Editing a nanobody against a histidine phosphatase family protein

The target, a histidine phosphatase family protein from Chloroflexota: MGHPAAPGKEPHRWPAHLGEFYAHGSTHHLRIVTQTLLYLTTHAHTQAERSTGSAHWRLSMQGERQAEILAQQSFWAQVNRIILSSEPKTHLTVAPLLALRPLPVTVDARFDELIRPGWVEQYDEQVAQAFANPEEPAGDWEPARAALDRIVAGVADFCTRFAGQTLALVGHGLTLSLYRAHLLGQSHVVMDDWRRLSFAAVALVDPVAGRFLHDFQAVAGALPRGAAPPDLKK

The starting nanobody: QLQLVESGGGLVQAGGSMRLSCAASRNIFTSLYGWHRQAPGKQRELVAVILYDVTWYADSVKGRFTISRDNTKNTVYLQMNSLKVEDTAVYYCAAVDFDDDERYWGQGTQVTVSS

Folding the sequences together gives this model.
Amino acid sequence: MGHPAAPGKEPHRWPAHLGEFYAHGSTHHLRIVTQTLLYLTTHAHTQAERSTGSAHWRLSMQGERQAEILAQQSFWAQVNRIILSSEPKTHLTVAPLLALRPLPVTVDARFDELIRPGWVEQYDEQVAQAFANPEEPAGDWEPARAALDRIVAGVADFCTRFAGQTLALVGHGLTLSLYRAHLLGQSHVVMDDWRRLSFAAVALVDPVAGRFLHDFQAVAGALPRGAAPPDLKK
Amino acid sequence: QLQLVESGGGLVQAGGSMRLSCAASRNIFTSLYGWHRQAPGKQRELVAVILYDVTWYADSVKGRFTISRDNTKNTVYLQMNSLKVEDTAVYYCAAVDFDDDERYWGQGTQVTVSS
Repeated sequence: MGHPAAPGKEPHRWPAHLGEFYAHGSTHHLRIVTQTLLYLTTHAHTQAERSTGSAHWRLSMQGERQAEILAQQSFWAQVNRIILSSEPKTHLTVAPLLALRPLPVTVDARFDELIRPGWVEQYDEQVAQAFANPEEPAGDWEPARAALDRIVAGVADFCTRFAGQTLALVGHGLTLSLYRAHLLGQSHVVMDDWRRLSFAAVALVDPVAGRFLHDFQAVAGALPRGAAPPDLKK
Repeated sequence: QLQLVESGGGLVQAGGSMRLSCAASRNIFTSLYGWHRQAPGKQRELVAVILYDVTWYADSVKGRFTISRDNTKNTVYLQMNSLKVEDTAVYYCAAVDFDDDERYWGQGTQVTVSS
């Protein structure tokens, strides 16, 4: 017995056959294949550190609490696979969840935050510059267009590989703001939209249609980026 | 495949201490480790989690139990202090490897706390 058939291996209860659900609509044909769905989740709050690159930051105590609250959300019962960036903060954000639920995980660096070497004293101003001029680096930063392109490519790849499944991507504030603006048809991220995007917020997307079914909403105890000291905005 | 082997269980008086060990068969530094327990007739419950240097605990054990890792020995520990009769259970080590679609479980080790 290589694996106990213990609770951690319980069959995931996916929507049975969505055709039965659409049959309640009376006018729908039952030949519709299961829809690919994508939950987007921003990582939990982090503790910024000057001495390390932002890619290596860990959760703050508040972020650890957010991870616990996130693990209790009912939508995880619908999720077939979690997609993480390569950054530890996305892994830590779902660690309490993964301890509770047997969900497959894939790590993919295309979902990493916008690459931002070094420390920037005027962080909000640099973010605004990156959003305003997405084809150009803001200082030493990755161009916002490049970050958006890799997110879009990654989502397209996973939607092909896992067609008909419900996926959950745990990503980052700058890249998910870019992706949100892209899906809304906006030419630039509205700066206040990024500022209001809470840590540990969840949205639902139809990634094939390229549209939100439910915009970002904080899971509880939301901490908007624009309401906090600069070290809380990252 | 990853194998997990728990050890360190046994009989202990209430108020006492015990340390459980979970030896892993290979090095997976980025893997999530957890301790779970199952008392007779109860559902298995999560006790403690470690990933990197971050830990989480069930409210029922917070302040009494400590999860830790020795990466040089590929071993995860559960230090249990101030033990209570309600801590009596089979304790299981579990691991999640992020690039593996599998969750791994140990065989379990019995902890019995006598009054």

The site centers on a largely nonpolar helical stretch of the target, including P88, H91, L92, A95, P96, L98 and A99. It is flanked by target R58, L59 and the helix bearing E64, and by a loop from R101 to P104 and strands carrying R81, L84, V105 and V107.

All structures and binding outcomes here come from computation, not measurement. Numbering runs sequentially along each chain and follows no antibody scheme. Every edit is made to the binder, starting from the best design so far, called the reference.

1. In CDR2, D53 forms a salt bridge with target R58, while W56 lies against target E68, L92, A95 and P96 and hydrogen-bonds to the E64 backbone. What do D53G and W56R do together? Prediction: Affinity falls sharply, and the model finds no reliable binding position. Losing either the charge pair or the broad ring could be responsible.

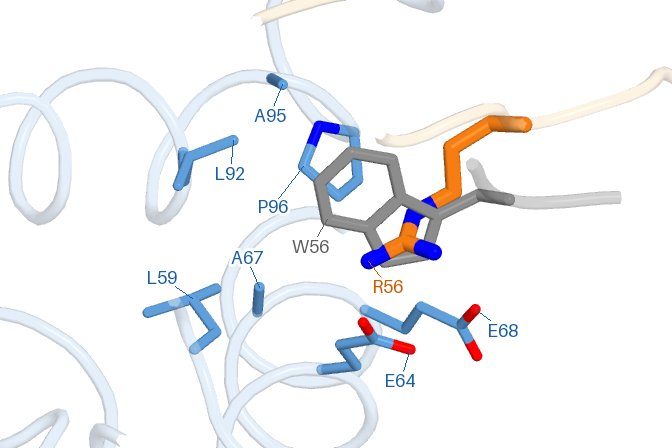
W56R near target E64, E68, L92, A95 and P96, with the old side chain gray, the new one orange and target residues blue. These views use one predicted model apiece and draw its polar contacts as dashes; the text follows the consensus of the predictions, so the two can differ.

2. Y52 in CDR2 touches target P88, H91 and L92 and hydrogen-bonds to H91. How does Y52I fare? Prediction: The edit is expected to weaken binding greatly. No convincing complex forms, perhaps because a short, branched side chain cannot cover the surface that the ring spans.

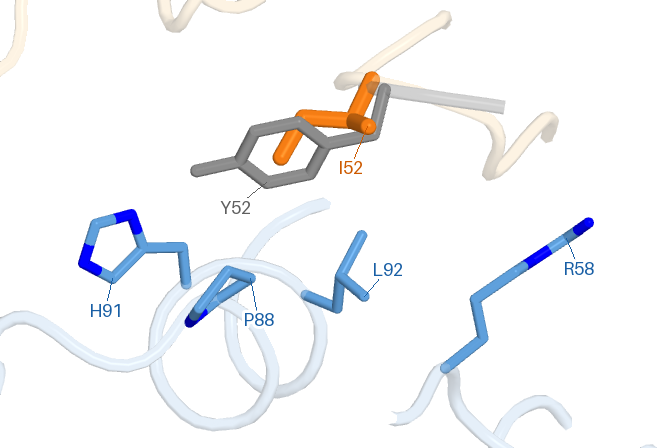
Y52I beside target R58, P88, H91 and L92.

3. In CDR3, D99 has no lasting target contact, and R103 hydrogen-bonds to the backbone of target L98 and R101. What follows from D99Y with R103I? Prediction: Computed affinity rises, and this variant becomes the reference. Y99 also lacks a steady partner, while I103 rests on target P102 and L103. The binder shifts, gaining nonpolar contacts with target L84, L98 and V105 and shedding some with A95, A99 and L100. This round cannot assign the gain to either edit.

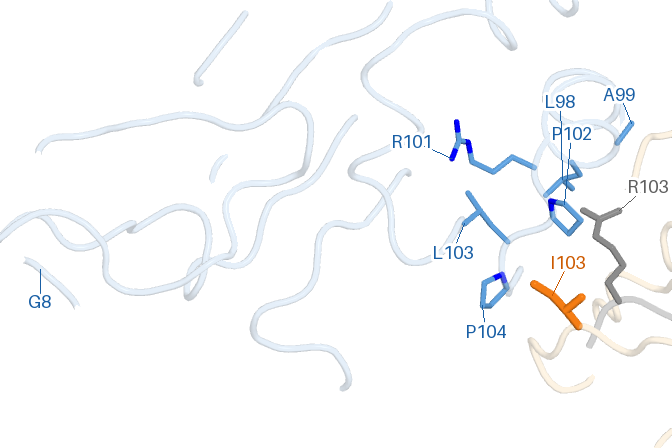
R103I with target L98, R101, P102 and L103.

4. D101 in CDR3 makes a salt bridge with target R81, and both touches and hydrogen-bonds to target T106. What does D101Y do? Prediction: It is predicted to be damaging. Tyrosine still meets T106, but the salt bridge and hydrogen bond disappear, suggesting that charge pairing is worth more here than bulk.

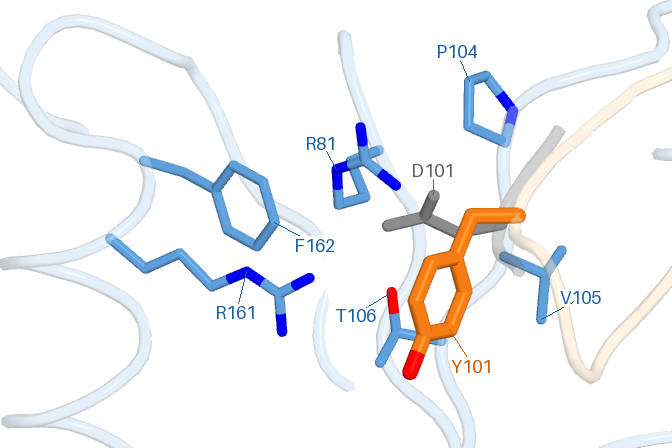
D101Y near target R81, P104, V105 and T106.

5. In CDR2, V49 sits against target A99, and W56 now covers target L92, A95 and P96. What happens with V49K and W56Y? Prediction: Modelled affinity falls steeply, with no dependable placement of the binder. A charge beside a nonpolar patch may be costly, as may a smaller ring, but the effects are not separated.

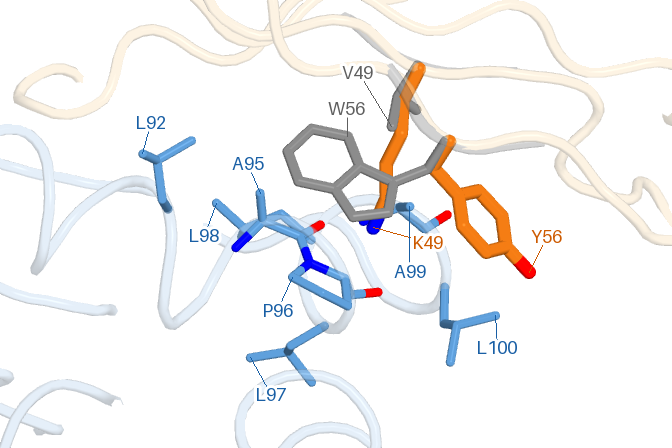
W56Y and V49K laid onto the earlier design's pose, near target L92, A95, P96 and A99.

6. V54 in CDR2 touches only target L92. Where does V54N take the design? Prediction: Affinity is expected to rise greatly, and the edit joins the reference. N54 hydrogen-bonds to target E64 and the L59 backbone, and nestles against both residues and L92. As the binder shifts, its Y52 reaches target R58 and gives up the hydrogen bond to target H91. The amide probably satisfies polar groups that valine cannot.

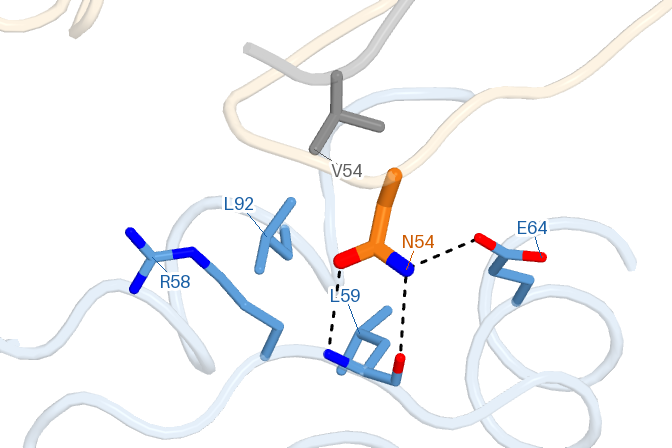
V54N among target R58, L59, E64 and L92.

7. In this reference, Y99 of CDR3 contacts target V107. What is the effect of Y99F, which removes its hydroxyl? Prediction: The edit is predicted to weaken binding. F99 holds no steady contact, and neighboring F98 loses target L84, although binder Y52 regains its bond to target H91. This apparently peripheral position may prefer a side chain with a polar tip.

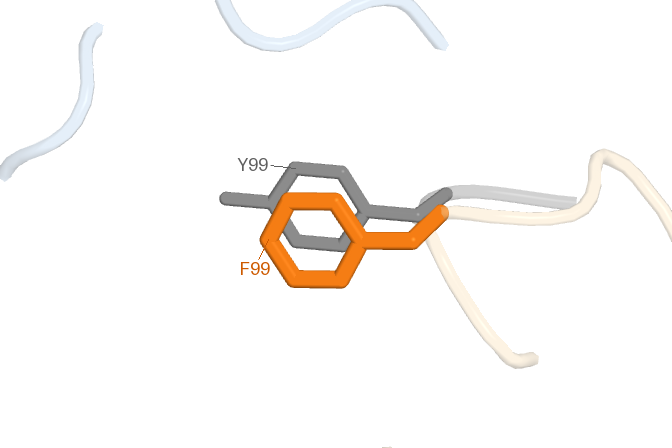
Y99F with the old binder laid onto the new pose, and no target residue close enough to draw.

8. In CDR2, the T55 backbone hydrogen-bonds to target E64. W56 spans target L59, E64, A67, E68, A95 and P96 and bonds to the E64 backbone. How do T55H and W56L fare? Prediction: Computed affinity falls. H55 has no stable partner, L56 reaches only A95 and P96, and in the shifted complex binder N54 loses its bond to target L59. Leucine may be too small to bridge the helices, though T55H could contribute.

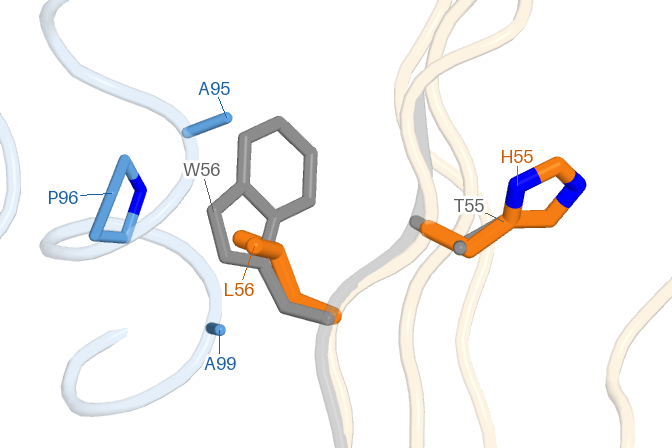
W56L and T55H near target A95, P96 and A99, with the old binder laid onto the new pose.

9. N54 in CDR2 hydrogen-bonds to target L59 and E64, and I103 in CDR3 touches target P102. What comes of N54V with I103Q? Prediction: The pair is predicted to be very damaging. Q103 keeps P102, but V54 meets only target L92, and binder T55 and W56 lose their bonds to E64. Given round 6, losing asparagine probably explains much of the drop.

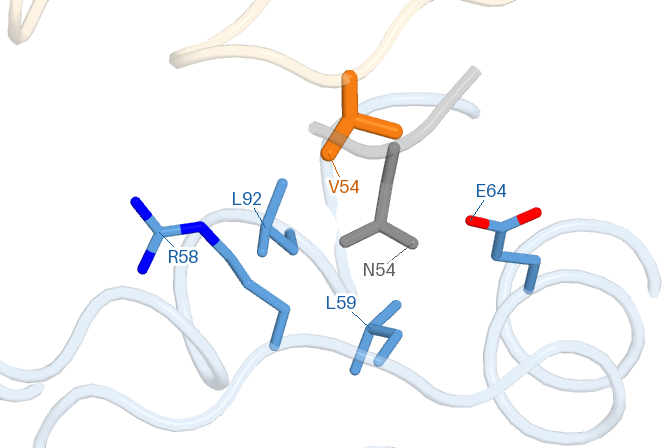
N54V among target R58, L59, E64 and L92.

10. W56 in CDR2 bridges the target helices bearing E64 and A95, while D101 in CDR3 pairs with target R81 and touches P104. What about W56H with D101V? Prediction: Expected affinity falls a long way, and no trustworthy arrangement emerges. Shrinking the ring and removing the charge plausibly loosen both loops, in unknown shares.

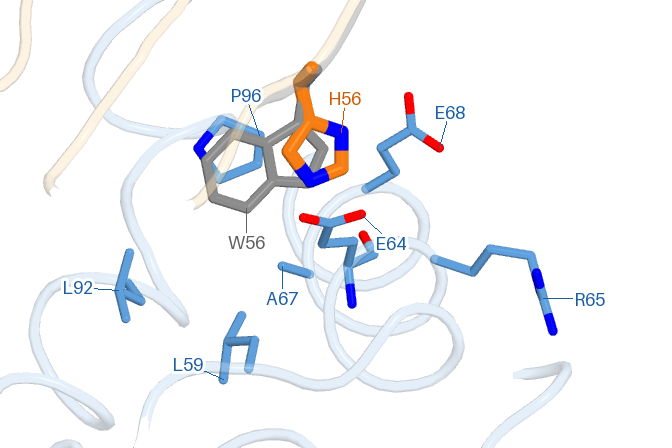
W56H laid onto the earlier design's pose, near target L59, E64, A67, E68 and P96.

11. F98 in CDR3 lies among target L84, H91 and L98. How does the site receive F98R? Prediction: Binding is predicted to weaken severely. The binder cannot be placed with confidence, likely because this mostly nonpolar patch offers little compensation for burying a charge.

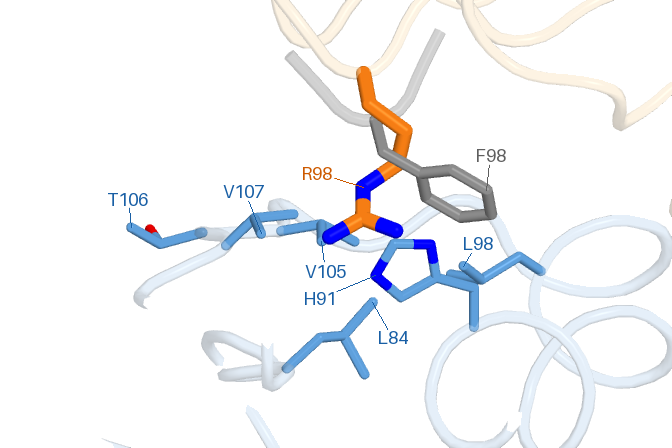
F98R laid onto the earlier design's pose, beside target L84, H91, L98 and V105.

12. Y52 in CDR2 now leans on target R58, P88 and L92. What does Y52Q change? Prediction: There is a large fall in modelled affinity, and the binding position is unresolved. With both isoleucine and glutamine faring poorly, the aromatic ring seems to be what matters.

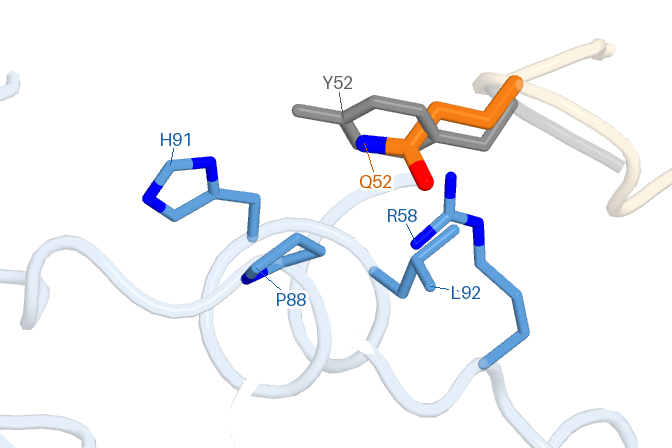
Y52Q laid onto the earlier design's pose, beside target R58, P88, H91 and L92.

13. Binder F98 still contacts target L84, H91 and L98. What happens with F98V? Prediction: The edit is expected to weaken binding. V98 retains only H91, and L32 in CDR1 loses target L98. The penalty is milder than for arginine, suggesting that nonpolar character helps but that filling the patch also takes size.

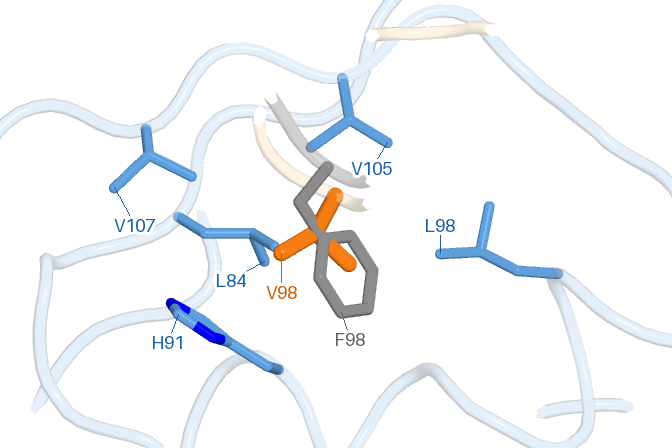
F98V with target L84, H91, L98, V105 and V107.

14. Binder W56 stretches from target L59 and the E64 helix to A95 and P96. What does W56Y do alone? Prediction: Computed affinity falls. Y56 keeps only A95 and P96, the binder shifts, and its D53 loses the salt bridge to target R58. Tryptophan's larger ring and its hydrogen bond appear to hold the E64 side. The steeper fall in round 5 hints at an added cost of V49K, although the references differ.

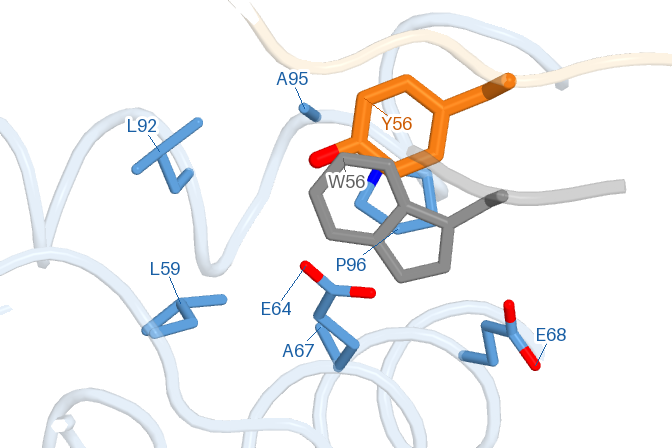
W56Y near target L59, E64, A67, E68, A95 and P96.

15. Y99 in CDR3 rests against target V107. How does Y99K compare? Prediction: It is predicted to be tolerated, with affinity about level, and the reference keeps tyrosine. K99 makes no persistent contact, so touching V107 seems dispensable. Lysine and tyrosine both have a polar end that phenylalanine lacks, but contacts alone do not explain their ranking.

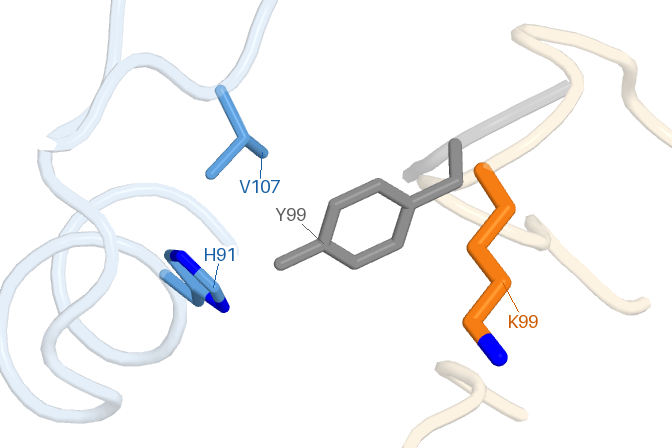
Y99K near target H91 and V107.

16. I103 in CDR3 touches target P102. What results from I103R? Prediction: The edit is predicted to strengthen binding and enters the reference. Arginine keeps P102 and hydrogen-bonds to the backbone of target L98 and R101, probably by reaching carbonyl oxygens to which isoleucine cannot donate. Since this restores the starting residue, the gain in round 3 likely comes from replacing D99, though that edit is never tested alone.

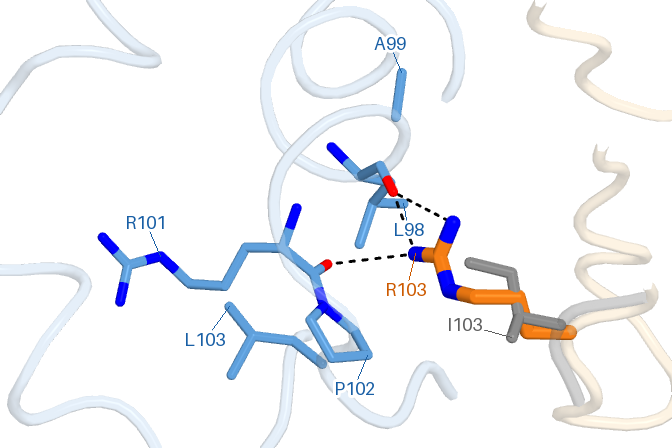
I103R beside target L98, A99, R101, P102 and L103.

The best design overall is that of round 16. It differs from the start by V54N and D99Y, and its predicted affinity is far higher, with a confidently modelled interface.

Its sequence: QLQLVESGGGLVQAGGSMRLSCAASRNIFTSLYGWHRQAPGKQRELVAVILYDNTWYADSVKGRFTISRDNTKNTVYLQMNSLKVEDTAVYYCAAVDFYDDERYWGQGTQVTVSS

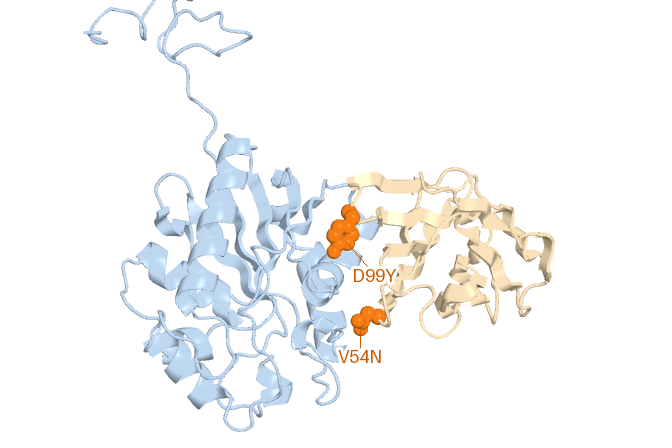
The whole final complex, with the target pale blue, the binder pale orange and the side chains changed by V54N and D99Y as orange spheres.

So what does this target want from a binder? The predictions favor large aromatic side chains on its nonpolar surface: Y52 over target P88 and L92, W56 across the E64 and A95 helices, and F98 against target L84, H91 and L98. Binder L32, L46, V49 and L51 add nonpolar contact around them, though none is tested alone.

Around that core, the predictions favor polar groups with specific partners: an amide at binder position 54 for target L59 and E64, an acid at 101 for target R81, and arginine at 103 for the backbone of target L98 and R101. Binder D53 pairs with target R58, but its separate worth is unknown, and position 99 does about equally well with tyrosine or lysine. The predictions argue against shrinking the core aromatics, putting a positive charge at 98 or possibly 49, using phenylalanine at 99, and trading the matched polar groups for hydrophobic bulk.